# Side-chain swaps in a minibinder against RsfS

The target was the ribosomal silencing factor RsfS from Planctomycetaceae.

Target sequence: MTNATQTRVSKTDGQVTAIRSEAVVQRALENACRIANVCDEYRGLDTVVLDLTQVTPLFDYFVVTTGKSRRQLHAIADHSDDAMRDVGSQRRSTSGYETEWVCQDYGDVVLHVFSPDARNLYDLENLWADAPRVDWQAAVNNA

Starting binder: SELEEMLKYLKDILKRLQEFNEELIQIRREGGLSEEEEEEIESNEKPAKKLMKPVQKRIKEVEEKIERERQ

Predicted starting complex, target first:
Amino acid sequence: MTNATQTRVSKTDGQVTAIRSEAVVQRALENACRIANVCDEYRGLDTVVLDLTQVTPLFDYFVVTTGKSRRQLHAIADHSDDAMRDVGSQRRSTSGYETEWVCQDYGDVVLHVFSPDARNLYDLENLWADAPRVDWQAAVNNA
Amino acid sequence: SELEEMLKYLKDILKRLQEFNEELIQIRREGGLSEEEEEEIESNEKPAKKLMKPVQKRIKEVEEKIERERQ
Repeated sequence: MTNATQTRVSKTDGQVTAIRSEAVVQRALENACRIANVCDEYRGLDTVVLDLTQVTPLFDYFVVTTGKSRRQLHAIADHSDDAMRDVGSQRRSTSGYETEWVCQDYGDVVLHVFSPDARNLYDLENLWADAPRVDWQAAVNNA
Repeated sequence: SELEEMLKYLKDILKRLQEFNEELIQIRREGGLSEEEEEEIESNEKPAKKLMKPVQKRIKEVEEKIERERQ
């Protein structure tokens, strides 16, 4: 039995089911590294994986990368979605697909694909400065 | 504009943090929490509360930039 139980604090029958399980967080990490690998395969620049699990209850991991053109932003977003779909993770929402900031939310992982100018403007990394960075390349290499 | 999209994003983050705090308040009101459950709730509550001020500050900064561009 795969443990897919949500562990975030949630409003469910008055029960405290909201604390993250180790298994759910580990799968989220694997998915974040999977997306980061796609970003690298499609030549995304300055790809980082932010570990938000100890910083906020709202998210587990962000993957942030940069594309130089709208075609590249779309390629990264589309192929990341394919990779997540292949492992049974359904996209909850996409915003900004036709803009310089594409945001794909899978619940456990959120992919942020920026143009260079948009990345500097939004400055998400500074907003989440307390979040540790994941060595996602080491994780991929150990597979 | 990109500033307006940034503002929407920040306001959504703030709204979700507020909703999370309301959920924690509800869970505590229902009671029956073990010591371990209380500690886990606190470990999620502290970071969420800590994040609210930086998000509010960033919202204010973006609103000021939008106003300056209109002048």

All structures and binding effects here are model predictions, and experiments might show something different.

## Helix 2 and the start of helix 1

Trial 1 made I41→A/K50→Y in helix 2, where I41 rested on the target's V16 and K50 grazed its D130. Predicted binding was impaired relative to the starting design. No reliable pose emerged, so lost hydrophobic bulk and a lost positive charge near D130 were both possible causes.

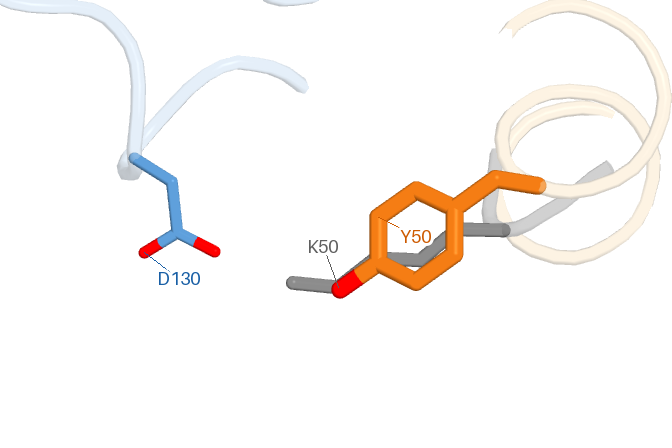
K50→Y near target D130, with the old side chain in gray, the new one in orange and target residues in blue. Throughout, dashed lines are the polar contacts of just the one model drawn; some don't hold up in repeat predictions, and the text doesn't count them.

Trial 2 was L3→M, at a helix 1 residue lying against the target's L121. The variant was predicted to bind about as well. Methionine kept that contact, suggesting that either nonpolar side chain would serve, and leucine stayed.

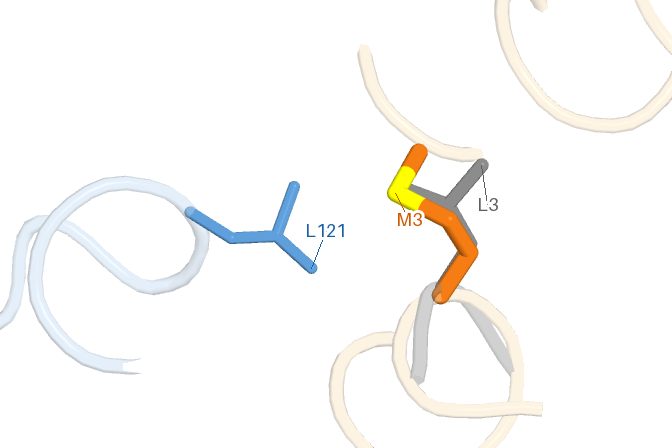
L3→M beside target L121.

Trial 3 made E5→V/M6→F in helix 1. E5 brushed the target's W101 and Y122, while M6 leaned on Y122. The computed strength of binding grew, making this the best design so far. F6 now met both aromatic residues, whereas V5 only skimmed W101. Ring-to-ring packing was a plausible reason, although neither swap was tested alone.

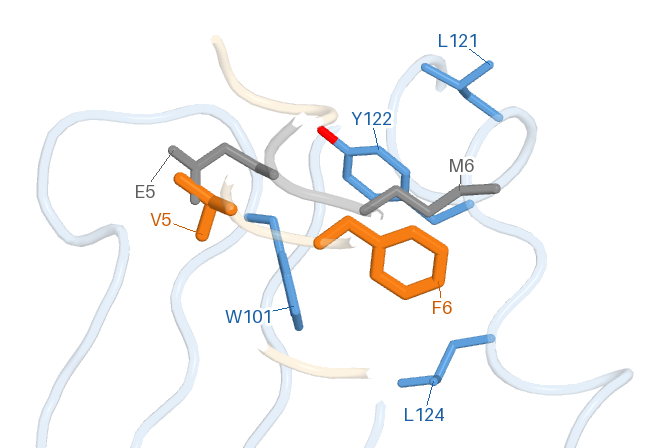
E5→V/M6→F with target W101, L121, Y122 and L124.

Trial 4 tried E40→D in helix 2, where the glutamate just reached the target's T7 and A18. With it installed, the design was expected to be an equivalent binder, and E40 remained. The shorter acid kept only a faint touch on A18, so there had probably been little to lose.

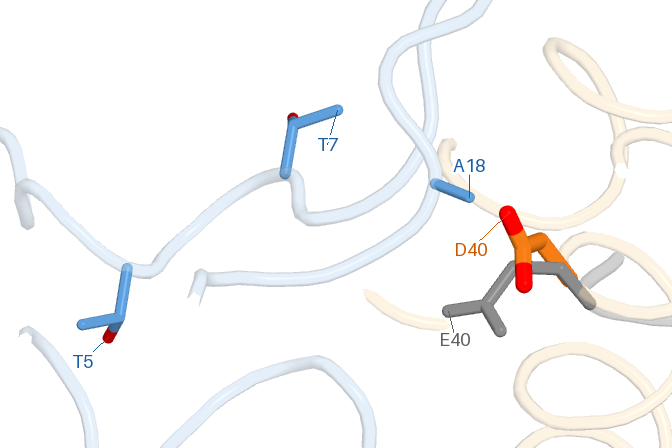
E40→D near target T5, T7 and A18.

Trial 5 was P54→F, at a helix 2 proline in light contact with the target's L127. The swap seemed to diminish predicted affinity sharply and was dropped. The model could not place the binder with confidence. Perhaps the large, rigid ring did not fit beside L127.

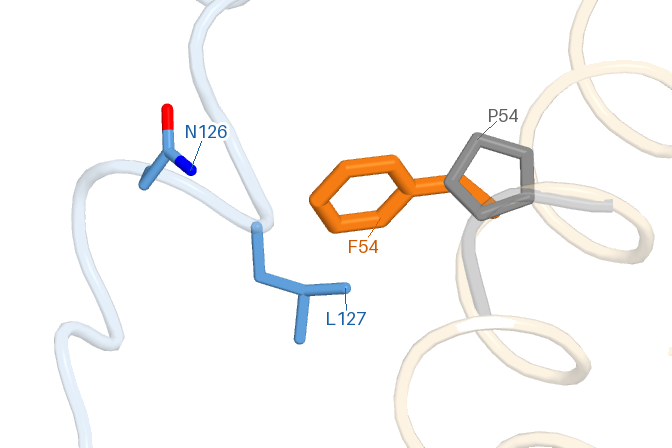
P54→F beside target N126 and L127.

## Around the target's P57 and Y122

Trial 6 combined L17→Y/E37→Q. L17 in helix 1 sat on the target's L58, and E37 in helix 2 had no consistent partner. Modelled binding was preserved, and neither swap was adopted. Y17 still covered L58 and Q37 grazed the target's V16. The pose shifted, exchanging some contacts near the binder's N-terminus for others, apparently an even trade.

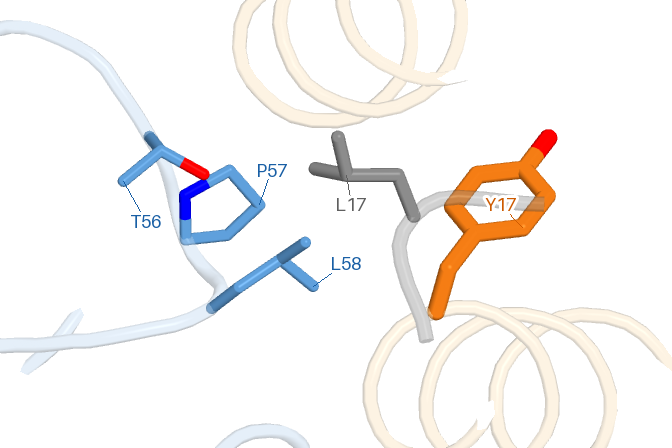
L17→Y with target T56, P57 and L58.

Trial 7 made E2→M in helix 1. The glutamate lay against the target's T99 and E100 and hydrogen-bonded to Y122 and the backbone of E100. The variant was predicted to bind better and became the best design so far. M2 kept a backbone hydrogen bond to Y122 and nestled among the target's E100, A118, L121 and Y122. Removing an acid beside another acid while covering a nonpolar patch probably outweighed the lost side-chain hydrogen bonds.

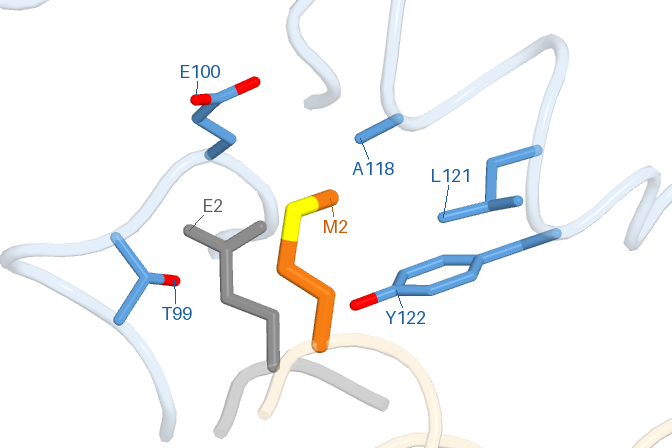
E2→M among target T99, E100, A118, L121 and Y122.

Trial 8 paired F20→Y/L51→Q. F20 in helix 1 covered the target's P57, and L51 in helix 2 met its W128. The predicted strength of binding persisted, leaving the best design so far unchanged. Both replacements kept their partners, probably because tyrosine retained the ring and glutamine could also lie along a tryptophan face.

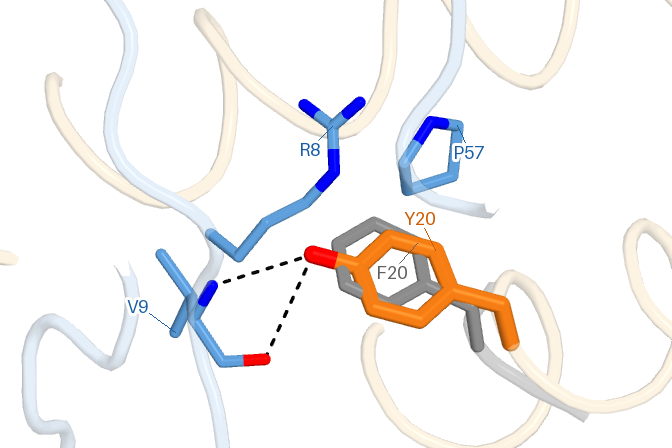
F20→Y near target R8, V9 and P57.

Trial 9 made F6→Y/R16→I/E40→D. F6 contacted the target's W101, Y122 and L124, and R16 in helix 1 lay along its L58. E40 by now touched the target's A18 and hydrogen-bonded to the backbone of I19. With these swaps, the design was expected to be a far inferior binder and was discarded. No credible pose was found. A buried hydroxyl at position 6 could have been costly, as could shortening either of the other side chains.

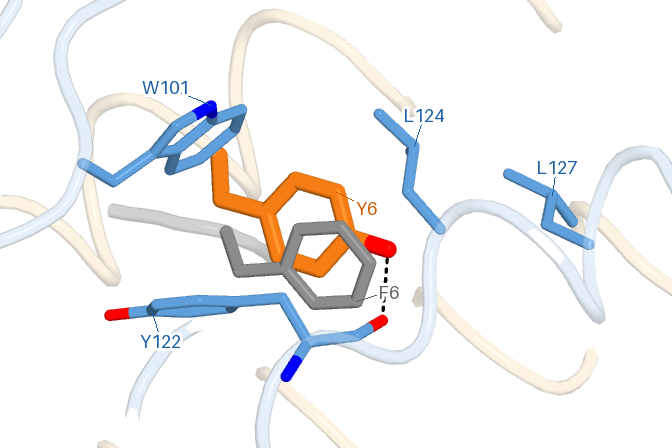
F6→Y with target W101, Y122, L124 and L127.

Trial 10 tried F20→L/R58→I, replacing the ring over the target's P57 and a helix 2 arginine that hydrogen-bonded to the backbone of its Y122 and D123. The pair seemed to diminish computed affinity greatly and was rejected. There was no dependable pose to inspect. Isoleucine cannot make those hydrogen bonds and leucine offers proline no flat face, so either could have mattered.

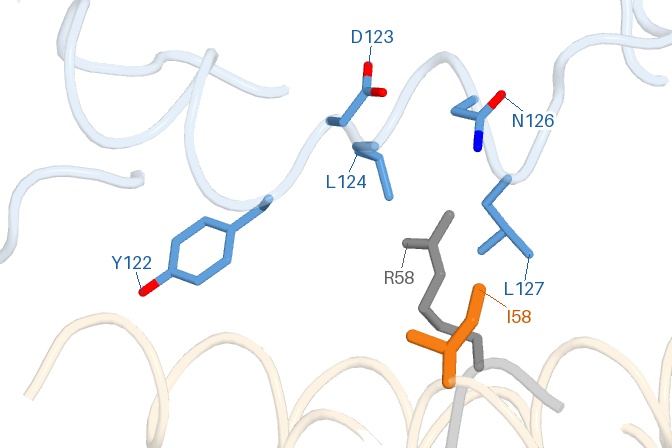
R58→I near target Y122, D123, L124, N126 and L127.

Trial 11 made R16→L/E40→S/A48→K. R16 touched the target's L58, E40 its A18 and I19, and A48 in helix 2 its P57. Predicted binding was severely impaired, so none was kept. L16 and K48 held their predecessors' contacts, S40 only skimmed the target's T7, R8 and V9, and the binder's F6 lost target L124. These changes did not clearly explain so large a drop.

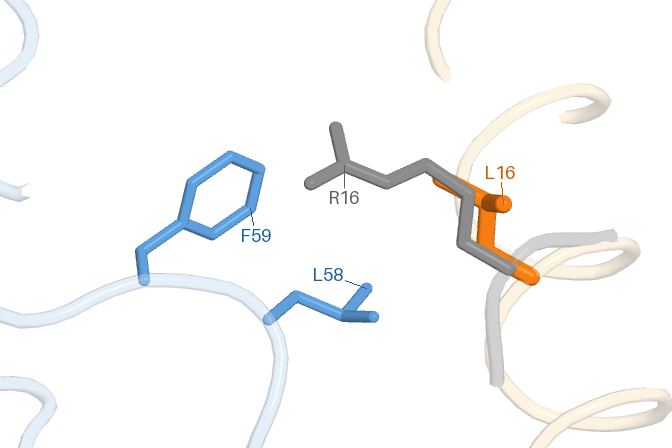
R16→L beside target L58 and F59.

Trial 12 was L17→Q/P47→S/R58→A. L17 rested on the target's L58, P47 in helix 2 on its V55, and R58 bonded to its backbone at Y122 and D123. The variant was predicted to bind much worse and was set aside. Q17 still reached L58, but S47 made only glancing contacts, A58 had no steady partner, and the binder's A48 left target P57. Weaker anchoring along helix 2 was a likely contributor.

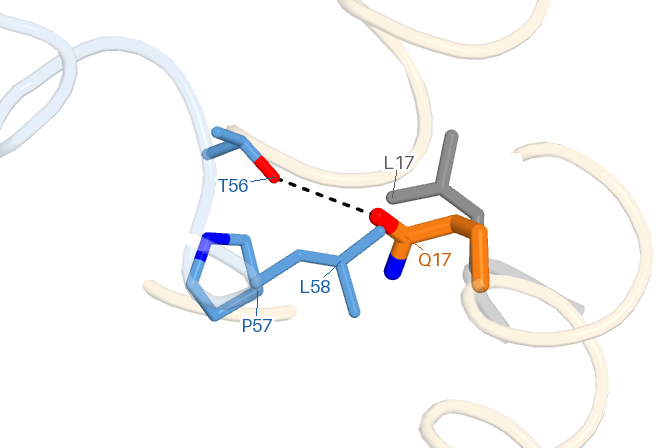
L17→Q with target T56, P57 and L58.

Trial 13 combined F6→I/E30→Y/R58→P. F6 sat among the target's W101, Y122 and L124, E30 in helix 1 had no regular contact, and R58 held the target's backbone. The modelled strength of binding shrank drastically, and the swaps were dropped. No trustworthy pose formed. Losing the ring, losing the arginine's hydrogen bonds and putting proline into a helix were all plausible causes.

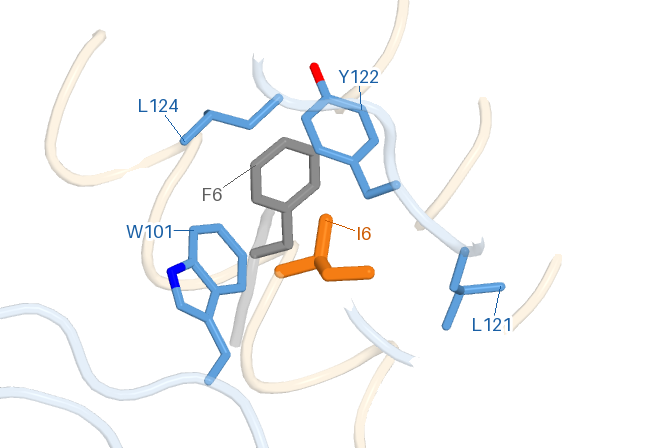
F6→I with target W101, L121, Y122 and L124.

Trial 14 made M2→A/E40→L/N44→L. M2 filled the patch around the target's L121, E40 engaged its A18 and I19, and N44 in helix 2 touched its V9. With these installed, the design was expected to be an inferior binder and was not retained. A2 reached only target Y122, L40 moved to V16 and T17, and L44 stayed on V9. The uncovered patch or the missing hydrogen bond to I19 may have been responsible.

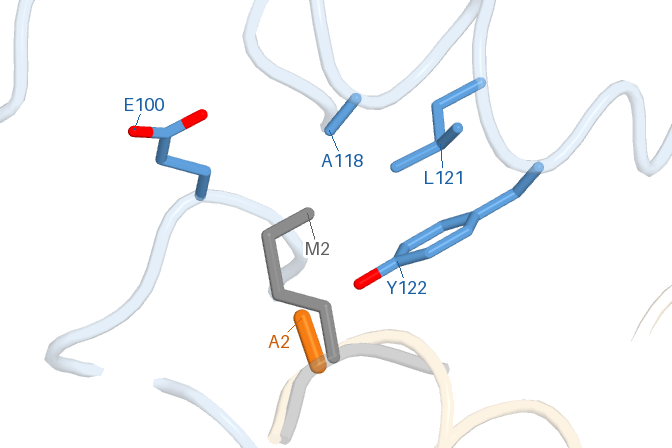
M2→A near target E100, A118, L121 and Y122.

## The target's W128, V16 and F59 regions

Trial 15 made I27→M/L51→A/P54→I. I27 in helix 1 lay on the target's S10 and K11, L51 met its W128, and P54 grazed its L127. The combination seemed to enhance predicted affinity and became the best design so far. M27 reached target S10 and V16, A51 still touched W128, and I54 settled against L127. The binder's V55 also gained W128, and its R58 gained L127. Helix 2 may have seated more closely, with isoleucine fitting where phenylalanine apparently had not, but no swap was isolated.

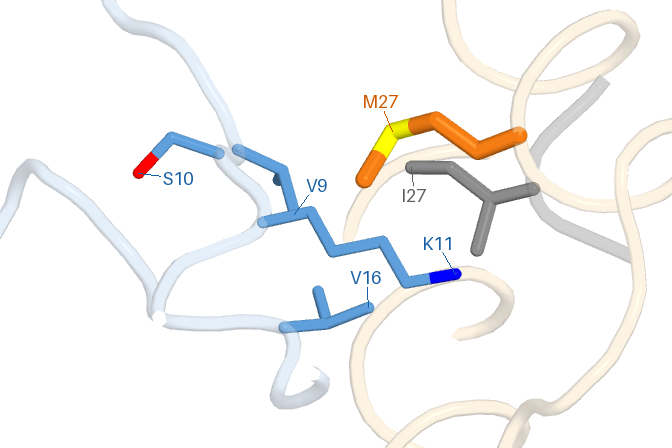
I27→M with target V9, S10, K11 and V16.

Trial 16 tried E23→G/E37→M. E23 in helix 1 had no lasting contact, while E37 now leaned on the target's V16. Computed binding was preserved, and both glutamates stayed. G23 brushed the target's G14, and M37 spanned V16 and I19. The extra packing was perhaps too peripheral to help, or was offset by glycine loosening the helix.

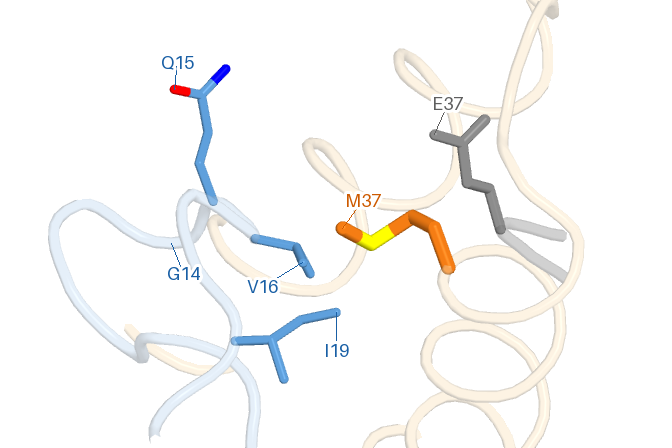
E37→M near target G14, Q15, V16 and I19.

Trial 17 was R16→V alone, at the arginine lying along the target's L58. The variant was predicted to bind worse, so arginine remained. Valine still touched L58, leaving the loss unexplained by contacts. Since isoleucine and leucine here had also appeared in poorer designs, arginine's reach or charge may have mattered.

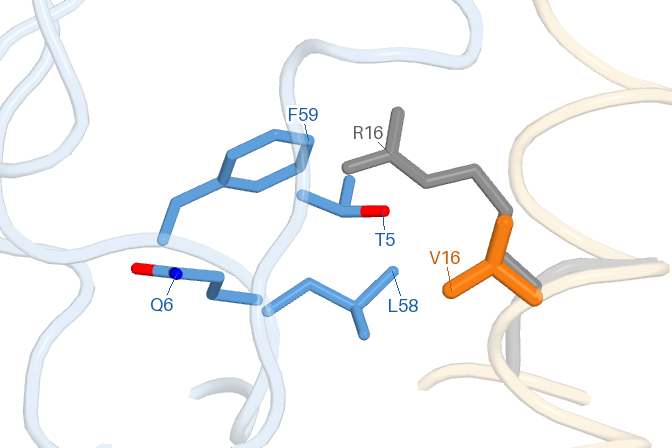
R16→V with target T5, Q6, L58 and F59.

Trial 18 made I13→N in helix 1, where isoleucine rested on the target's F59. The expected strength of binding persisted, and the swap was not taken up. Asparagine touched both L58 and F59, suggesting that this spot could accommodate a polar residue of similar size.

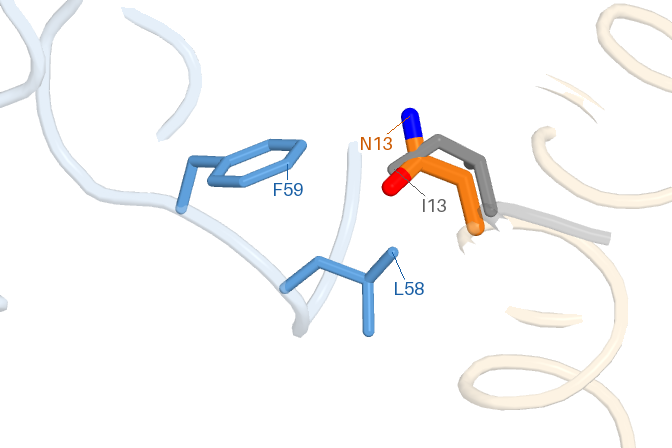
I13→N beside target L58 and F59.

## What this target wants from a binder

The overall best came from trial 15 and carried E2→M/E5→V/M6→F/I27→M/L51→A/P54→I. It was predicted to bind far better than the starting design, with a confidently modelled interface.

Final binder: SMLEVFLKYLKDILKRLQEFNEELIQMRREGGLSEEEEEEIESNEKPAKKAMKIVQKRIKEVEEKIERERQ

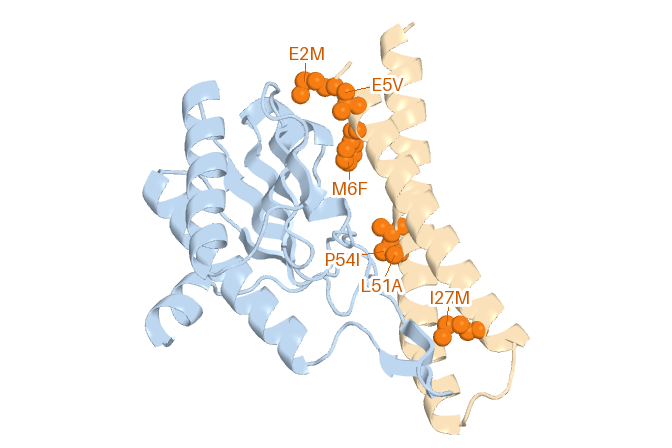
The final complex, with the target in pale blue, the binder in pale orange and side chains that differ from the start as orange spheres.

The predictions favored a long nonpolar side chain at binder position 2, covering the target's A118, L121 and Y122, and phenylalanine at 6 against W101 and Y122. Along the target's P57 and L58, they favored arginine at binder position 16, with leucine or tyrosine at 17 and an aromatic ring at 20. In helix 2, the preferred arrangement put alanine at 51 against target W128, isoleucine at 54 against L127, and arginine at 58 bonding to the backbone of Y122 and D123. The binder's K50 formed a salt bridge to target D130, and its M27 touched S10 and V16. Binder positions 3, 13, 23 and 37 tolerated the swaps tried.

The clearest things to avoid, according to single swaps, were glutamate at 2, valine at 16 and phenylalanine at 54. Every design that replaced F6 or R58 also had much weaker predicted binding, but each carried other swaps, so the case for keeping those residues was suggestive rather than settled.